The target is DUF4178 domain-containing protein.

Target sequence: MSVWKRISNLFAKPEPPKAEKSMLHLNPGDICEVSLVTYEVVGRVHNRARNAVVLTLQDGNQVSYLHIEERETLQFGLYQAIDGRLDNPEEVPTILELDDITYHLEEQYFGHVTVMGRAPFRQGGEQHVWQYQSDDYHLLRVEWQDGRFMLYEGEEVITGDVKVIRAS

Starting minibinder sequence: MERRLYRVIYEGKTYLAYLIDESEDGRLKFRPIDGGGIHRVYYNKKSEIYRIAYRESPNSIRMQRAKKEEVELVELV

The two are predicted to dock like this:
């Protein structure tokens, strides 16, 4: 190691906290906090093309899904699975009224996903995602994989409400 | 053929519908024969919740939630 490397380390800016990036890398067994609730991560679904992760979070008997996507900044959505189905992916609407809330399609995408631990779809594969938002900023997420749909309702979570507690 | 026919009674109206999908986790999908305003009926055996889907336009679906006791579902032989 040359003197130059040691000198440059002395002047290196401290690496900033990367809580948002660290959340992207959580694995089953890790612990996080979302909006003051402590969760164990029990599953991880990764869409590499989107740099997006869905964590399966467990608090006692409650299972939630934290969607994390890196764009300009990390974006977080905390979701619950809901009872619901659609007919086929070619007929997924741009407007979906569910439980008296009208959701408008904001975005859709494909990608290969990989799975660790518990997930709504047991294996990795090609997944199609539709993201909806209501006028009151409620979120609806629709996933299609392996010939079936999963539907989720959720809310956006600000970065300040998300914290890694323990990660390996 | 696996065209299992059902009578569906909802909001005082009777519909004939085929069971077109039954998943291993107990989720059922029905297709009404004449439509009658209803596009699909979904039932989840575990939660005992129905979802009644209406196609309002080619790009718009409305789903009403119904409890088990609000829908009568009878298989026809």
């Amino acid at each position: 190691m040359s003197v130059w490397k040691r000198i440059s380390n002395l002047f290196a800016k401290p690496e900033p906290p990367k809580a948002e990036k660290s959340m992207l890398h959580l694995n089953p067994g890790d612990i996080c906090e979302v909006s003051l609730v402590t969760y164990e991560v029990v599953g991880r679904v990764h869409n590499r093309a989107r740099n997006a992760v869905v964590l399966t979070l467990q608090d006692g008997n409650q299972v939630s899904y934290l969607h994390i996507e890196e764009r300009e900044t990390l974006q977080f959505g905390l979701y619950q699975a809901i009872d619901g189905r659609l007919d086929n992916p070619e007929e997924v609407p741009t407007i979906l009224e569910l439980d008296d809330i009208t959701y408008h399609l904001e975005e859709q995408y494909f990608g290969h996903v990989t799975v660790m631990g518990r997930a709504p779809f047991r294996q990795g594969g090609e997944q199609h995602v539709w993201q909806y938002q209501s006028d009151d900023y409620h979120l609806l997420r629709v996933e299609w994989q392996d010939g079936r749909f999963m539907l989720y309702e959720g809310e956006e979570v600000i970065t300040g409400d998300v914290k890694v507690i323990r990660a390996s | 053929m696996e065209r299992r026919l059902y009578r569906v009674i909802y909001e005082g109206k009777t519909y004939l519908a085929y069971l077109i999908d039954e998943s291993e986790d107990g989720r059922l999908k029905f297709r009404p024969i004449d439509g009658g305003g209803i596009h699909r009926v979904y039932y989840n055996k575990k939660s005992e919740i129905y979802r009644i889907a209406y196609r309002e336009s080619p790009n718009s679906i409305r789903m009403q939630r119904a409890k088990k006791e609000e829908v009568e579902l009878v298989e026809l032989v």

All structures and binding outcomes described here are computed predictions, not measurements.

## Mutant 1: M63W

With the replacement M63W, the complex is predicted to be far looser than with the parent sequence, the best design so far. M63, on binder strand 6, lies against target L86 and L98 and pairs its backbone with target E97. The mutant cannot be placed reliably on the target. The bulky ring may fit poorly in this version of the interface, and methionine stays.

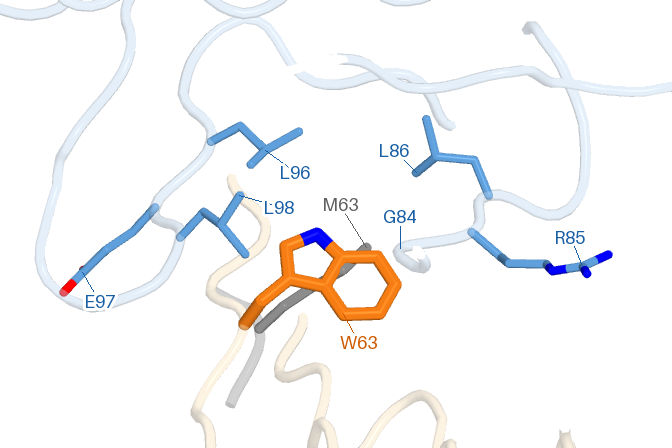
Binder M63W near target L86, E97 and L98, with the old side chain gray, the new one orange and target residues blue. Dashes in these pictures mark polar contacts in a single prediction; the text follows the consensus of the predictions, so the two can differ.

## Mutant 2: R51L+N59D+Q64K

The binder bearing R51L+N59D+Q64K is predicted to engage the target more tightly than the parent sequence does. On strand 5, L51 rests against target G84, giving up arginine's contacts with target D83, L98 and D99. Loop residue D59 keeps the backbone pairing with target T94 and I95 and adds side-chain hydrogen bonds and packing at T94. On strand 6, K64 only grazes target D99. No replacement can be credited alone, and all three enter the parent sequence.

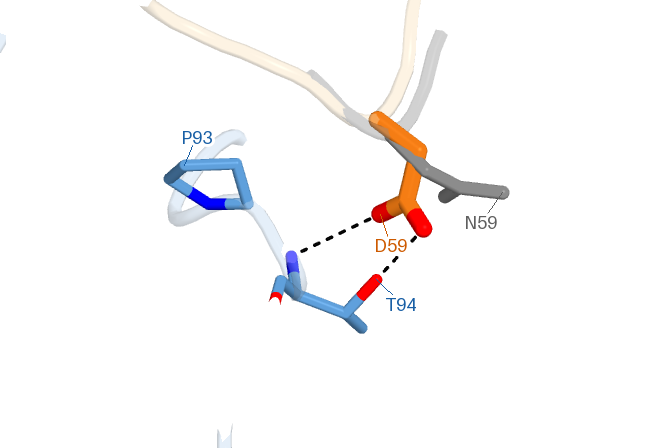
Binder N59D beside target P93 and T94.

## Mutant 3: L51R+I61S+M63F

The L51R+I61S+M63F mutant's predicted grip is far looser than before. In the parent sequence, L51 touches target G84, while I61 and M63 cover target P93 and L96 and pair strand 6 with the target's backbone. Serine removes nonpolar surface and phenylalanine adds a rigid ring, either of which could disturb that pairing. With no dependable model of the complex, the cause remains open, and the set is dropped.

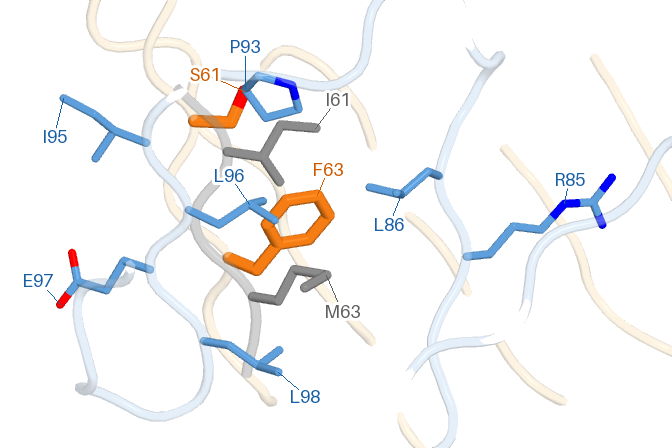
Binder I61S and M63F near target P93, I95, L96, E97 and L98.

## Mutant 4: R40G+R62G+R65V

Once R40G+R62G+R65V is introduced, predicted binding becomes much weaker. In the parent sequence, R40 on strand 4 forms a salt bridge with target D87. On strand 6, R62 lies against target E97, and R65 bridges to target D99 and E153. No convincing bound arrangement emerges for the mutant, plausibly because it loses positive charges facing acidic residues and gains glycines, which tend to destabilize strands. The arginines stay.

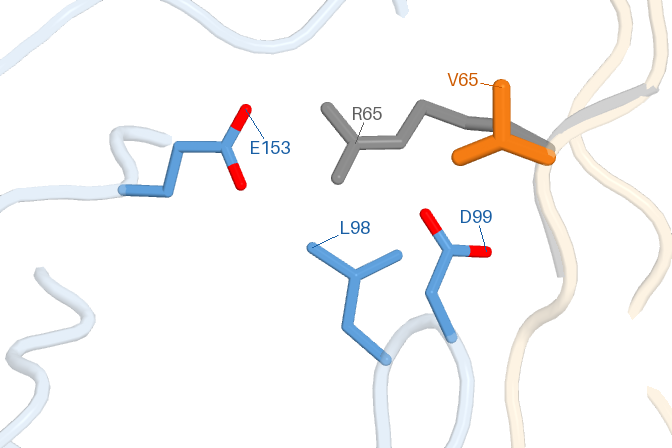
Binder R65V, laid onto the parent sequence's pose, near target L98, D99 and E153.

## Mutant 5: I49V

If the binder undergoes I49V, its complex is expected to form about as readily. Both side chains at this strand 5 position only brush target D83, so the missing methyl group probably matters little. Binder R27 gains packing against target R85 without evident benefit, and I49 is retained.

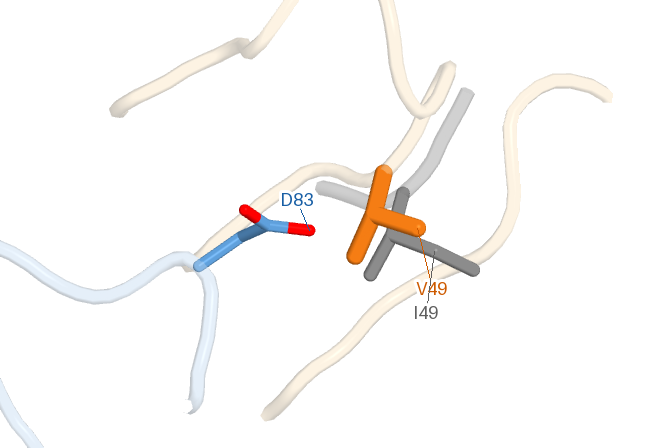
Binder I49V beside target D83.

## Mutant 6: R27I

The complex with the R27I binder is predicted to be tighter than with the parent sequence. R27, on strand 3, scarcely reaches target D83 and R85, whereas isoleucine packs against both. Binder D25 takes over from D21 in a salt bridge to target R85, and binder Y42 and L51 gain packing on target G84 and D83, respectively. A compact, uncharged side chain probably lets this target loop settle closer. I27 is carried forward.

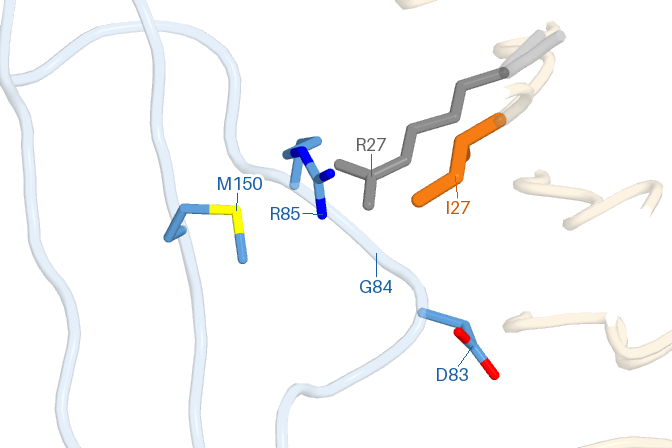
Binder R27I with target D83, G84, R85 and M150.

## Mutant 7: D59L

The binder bearing D59L is predicted to engage the target about as tightly as the parent sequence does. Leucine loses aspartate's side-chain contacts with target T94, and binder I61 loses its packing on target L96. Backbone pairing with target T94 and I95 survives, suggesting that it matters more than the side chain here. D59 remains.

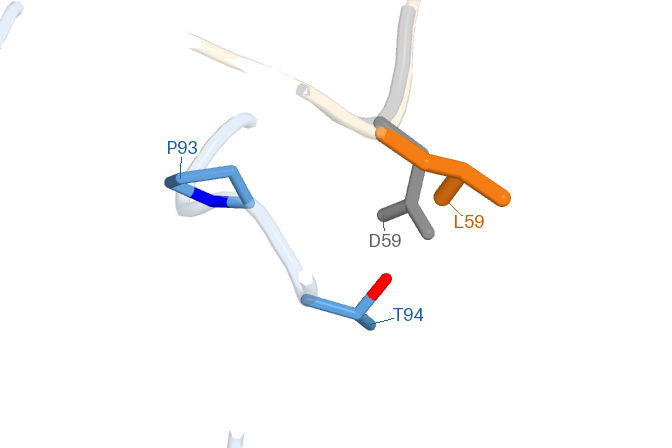
Binder D59L beside target P93 and T94.

## Mutant 8: D59L+R62H+K64H

The D59L+R62H+K64H mutant's computed grip is looser than before. L59 again loses side-chain contacts with target T94, while H62 still lies against target E97 and H64 skims target D99. Since D59L alone is neutral, the histidines or the combination are implicated. The contacts show no clear cause, although mostly uncharged histidines may complement these acidic residues less well. None of the three is kept.

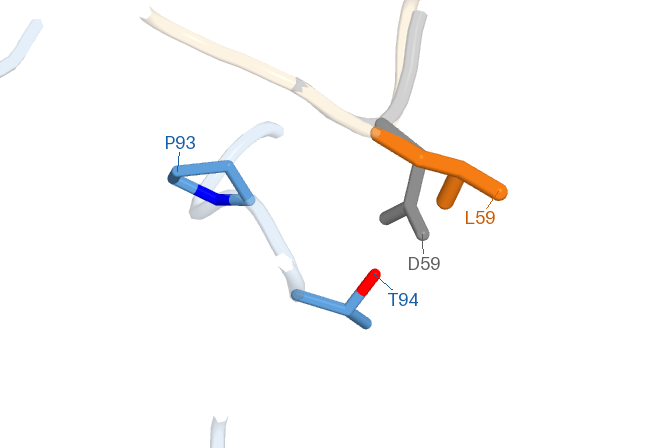
Binder D59L, one of this mutant's replacements, near target P93 and T94.

## Mutant 9: N44Y

Once N44Y is introduced, the design is predicted to become a much weaker binder. N44, on strand 4, hydrogen-bonds to target D83. Tyrosine keeps the packing there but bonds to the backbone of target G84 instead. Binder D25 loses its salt bridge to target R85, and binder Y42 loses contacts with target G84 and the R85 backbone. The large ring appears to unsettle its neighbors, so asparagine stays.

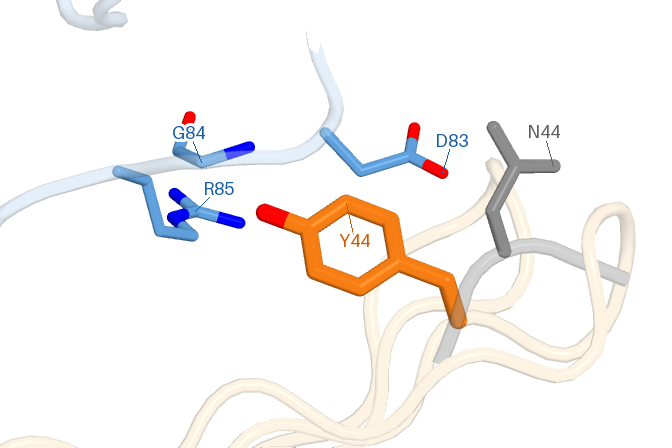
Binder N44Y with target D83, G84 and R85.

## Mutant 10: E24M+K29A+N44D

If the binder undergoes E24M+K29A+N44D, its complex is expected to form less readily. Loop residue 24 loses only a marginal contact with target R122, but K29A removes a salt bridge from strand 3 to target D87. N44D trades the hydrogen bond to target D83 for a negative charge beside it. Either electrostatic change could explain the decline, and the parent sequence is unchanged.

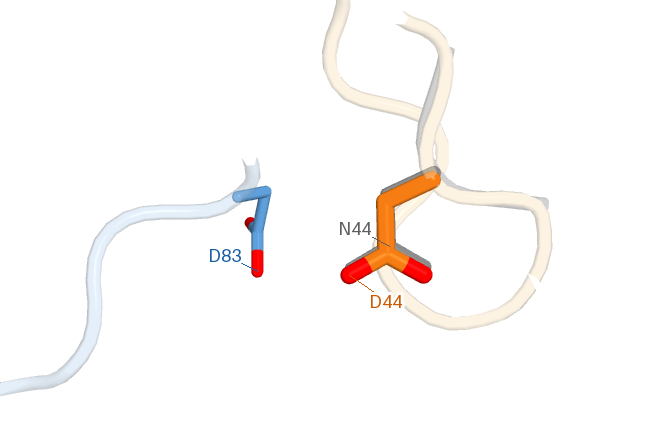
Binder N44D beside target D83.

## Mutant 11: I27K

The modelled complex with the I27K binder is looser than with the parent sequence. Lysine gives up the packing on target D83 and hardly meets target R85. The contacts that binder D25, Y42 and L51 gained with isoleucine also vanish. Both lysine and arginine thus trail isoleucine, suggesting that a long, positive side chain is ill suited beside target R85. I27 stays.

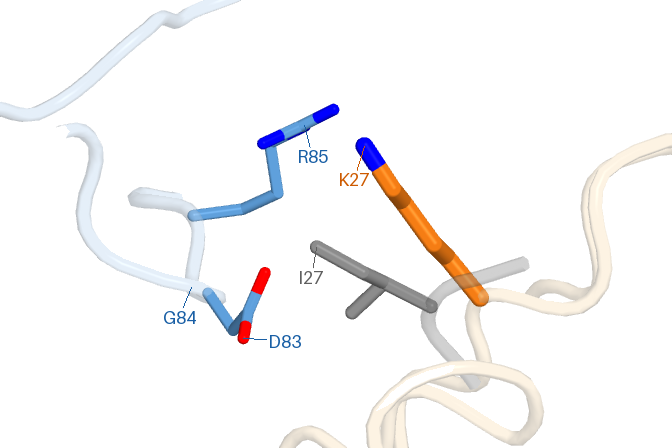
Binder I27K with target D83, G84 and R85.

## Mutant 12: E24D+K29Y+R65Q

The binder bearing E24D+K29Y+R65Q is predicted to engage the target far less tightly than the parent sequence does. D24 makes no lasting contact, and Y29 packs against target R85 in place of the salt bridge to target D87. Q65 keeps packing and hydrogen bonding at target D99 but loses the salt bridges to target D99 and E153. Lost charge pairing is a likely cause, though the individual effects cannot be separated. The set is discarded.

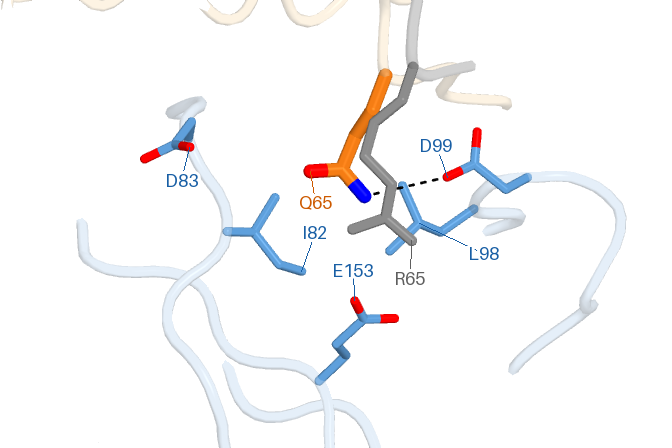
Binder R65Q near target L98, D99 and E153.

## Mutant 13: I49V

With I27 now present, the I49V mutant's predicted grip is essentially no tighter or looser than before. Either residue again makes only glancing contact with target D83. Binder L51 loses its packing on target G84 at no apparent cost. Position 49 seems to tolerate shortening in both backgrounds, and isoleucine remains.

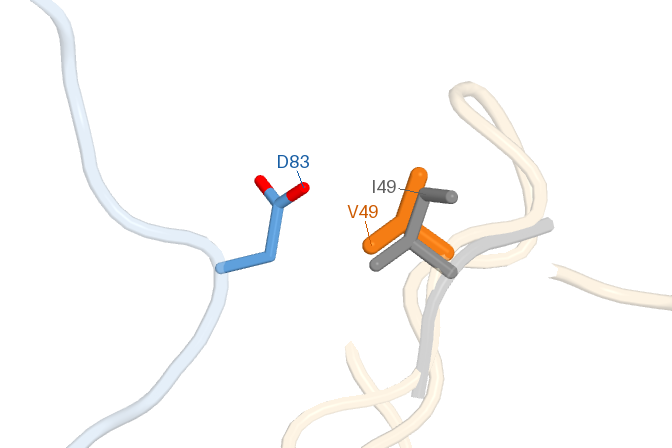
Binder I49V next to target D83.

## Mutant 14: S23D

Once S23D is introduced, the design is predicted to become a tighter binder. S23, on strand 2, has no stable partner on the target, whereas aspartate forms a salt bridge with target R85. In the adjoining binder loop, E24 and D25 gain salt bridges to target R148. The resulting acidic run appears to complement both target arginines, and D23 joins the parent sequence.

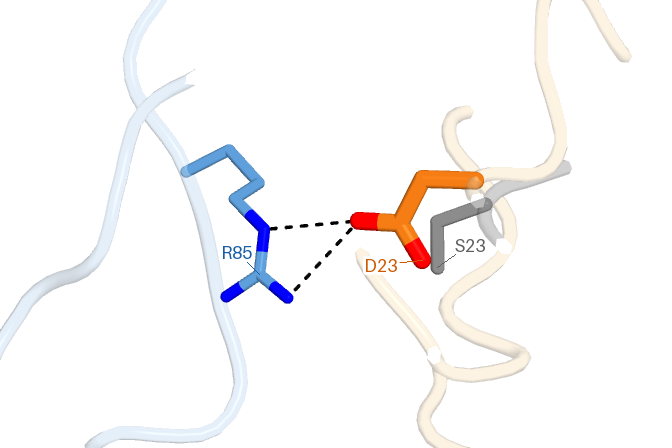
Binder S23D beside target R85.

## Mutant 15: M63W

If the present parent sequence undergoes M63W, its complex is expected to form about as readily. Methionine now packs against target L151. Tryptophan also reaches target L86, L96, L98 and L140, keeping the backbone bonds to target E97 and D99, while binder R55 loses its hydrogen bond to target E91. The broader packing brings no net gain, so M63 stays. The contrast with mutant 1 suggests that tolerance for bulk here depends on the rest of the binder.

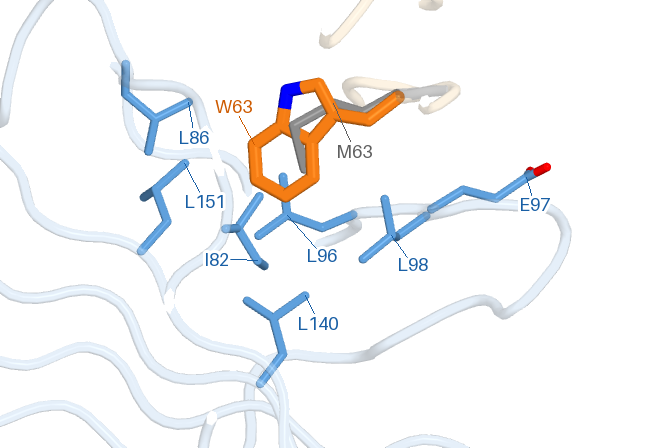
Binder M63W among target L86, L96, L98, L140 and L151.

## What the predictions favor

The best design carries S23D+R27I+R51L+N59D+Q64K and is predicted to bind far better than the starting minibinder.

Final sequence: MERRLYRVIYEGKTYLAYLIDEDEDGILKFRPIDGGGIHRVYYNKKSEIYLIAYRESPDSIRMKRAKKEEVELVELV

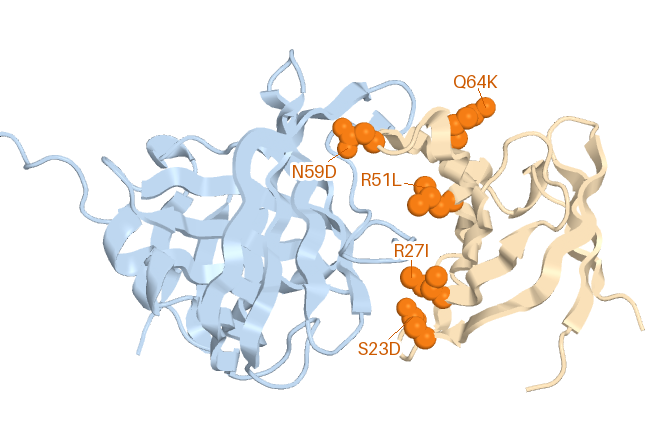
The final complex, with the target pale blue, the binder pale orange and side chains that differ from the start as orange spheres.

The predictions favor a binder that pairs its backbone, through positions 59, 61 and 63, with the target stretch from T94 to D99. Nonpolar binder I61 and M63 cover target P93, L96 and L151. Binder position 59 accepts aspartate or leucine, and position 49 isoleucine or valine.

Against the target loop from D83 to R85, the favored binder offers a compact hydrophobic residue at 27 and a small, neutral hydrogen-bond donor at 44, with Y42 and L51 packing alongside. Its charges complement the target's: acidic residues at 23 to 25 face target R85 and R148, K29 and R40 face target D87, and R65 faces target D99 and E153.

On the binder, the predictions argue against positive charge at 27 and tyrosine at 44, while tryptophan at 63 is neutral at best. Less certainly, because the replacements come in groups, they also disfavor aspartate at 44, serine at 61, glycines in the contacting strands and removal of the basic residues that face the target's acidic side chains.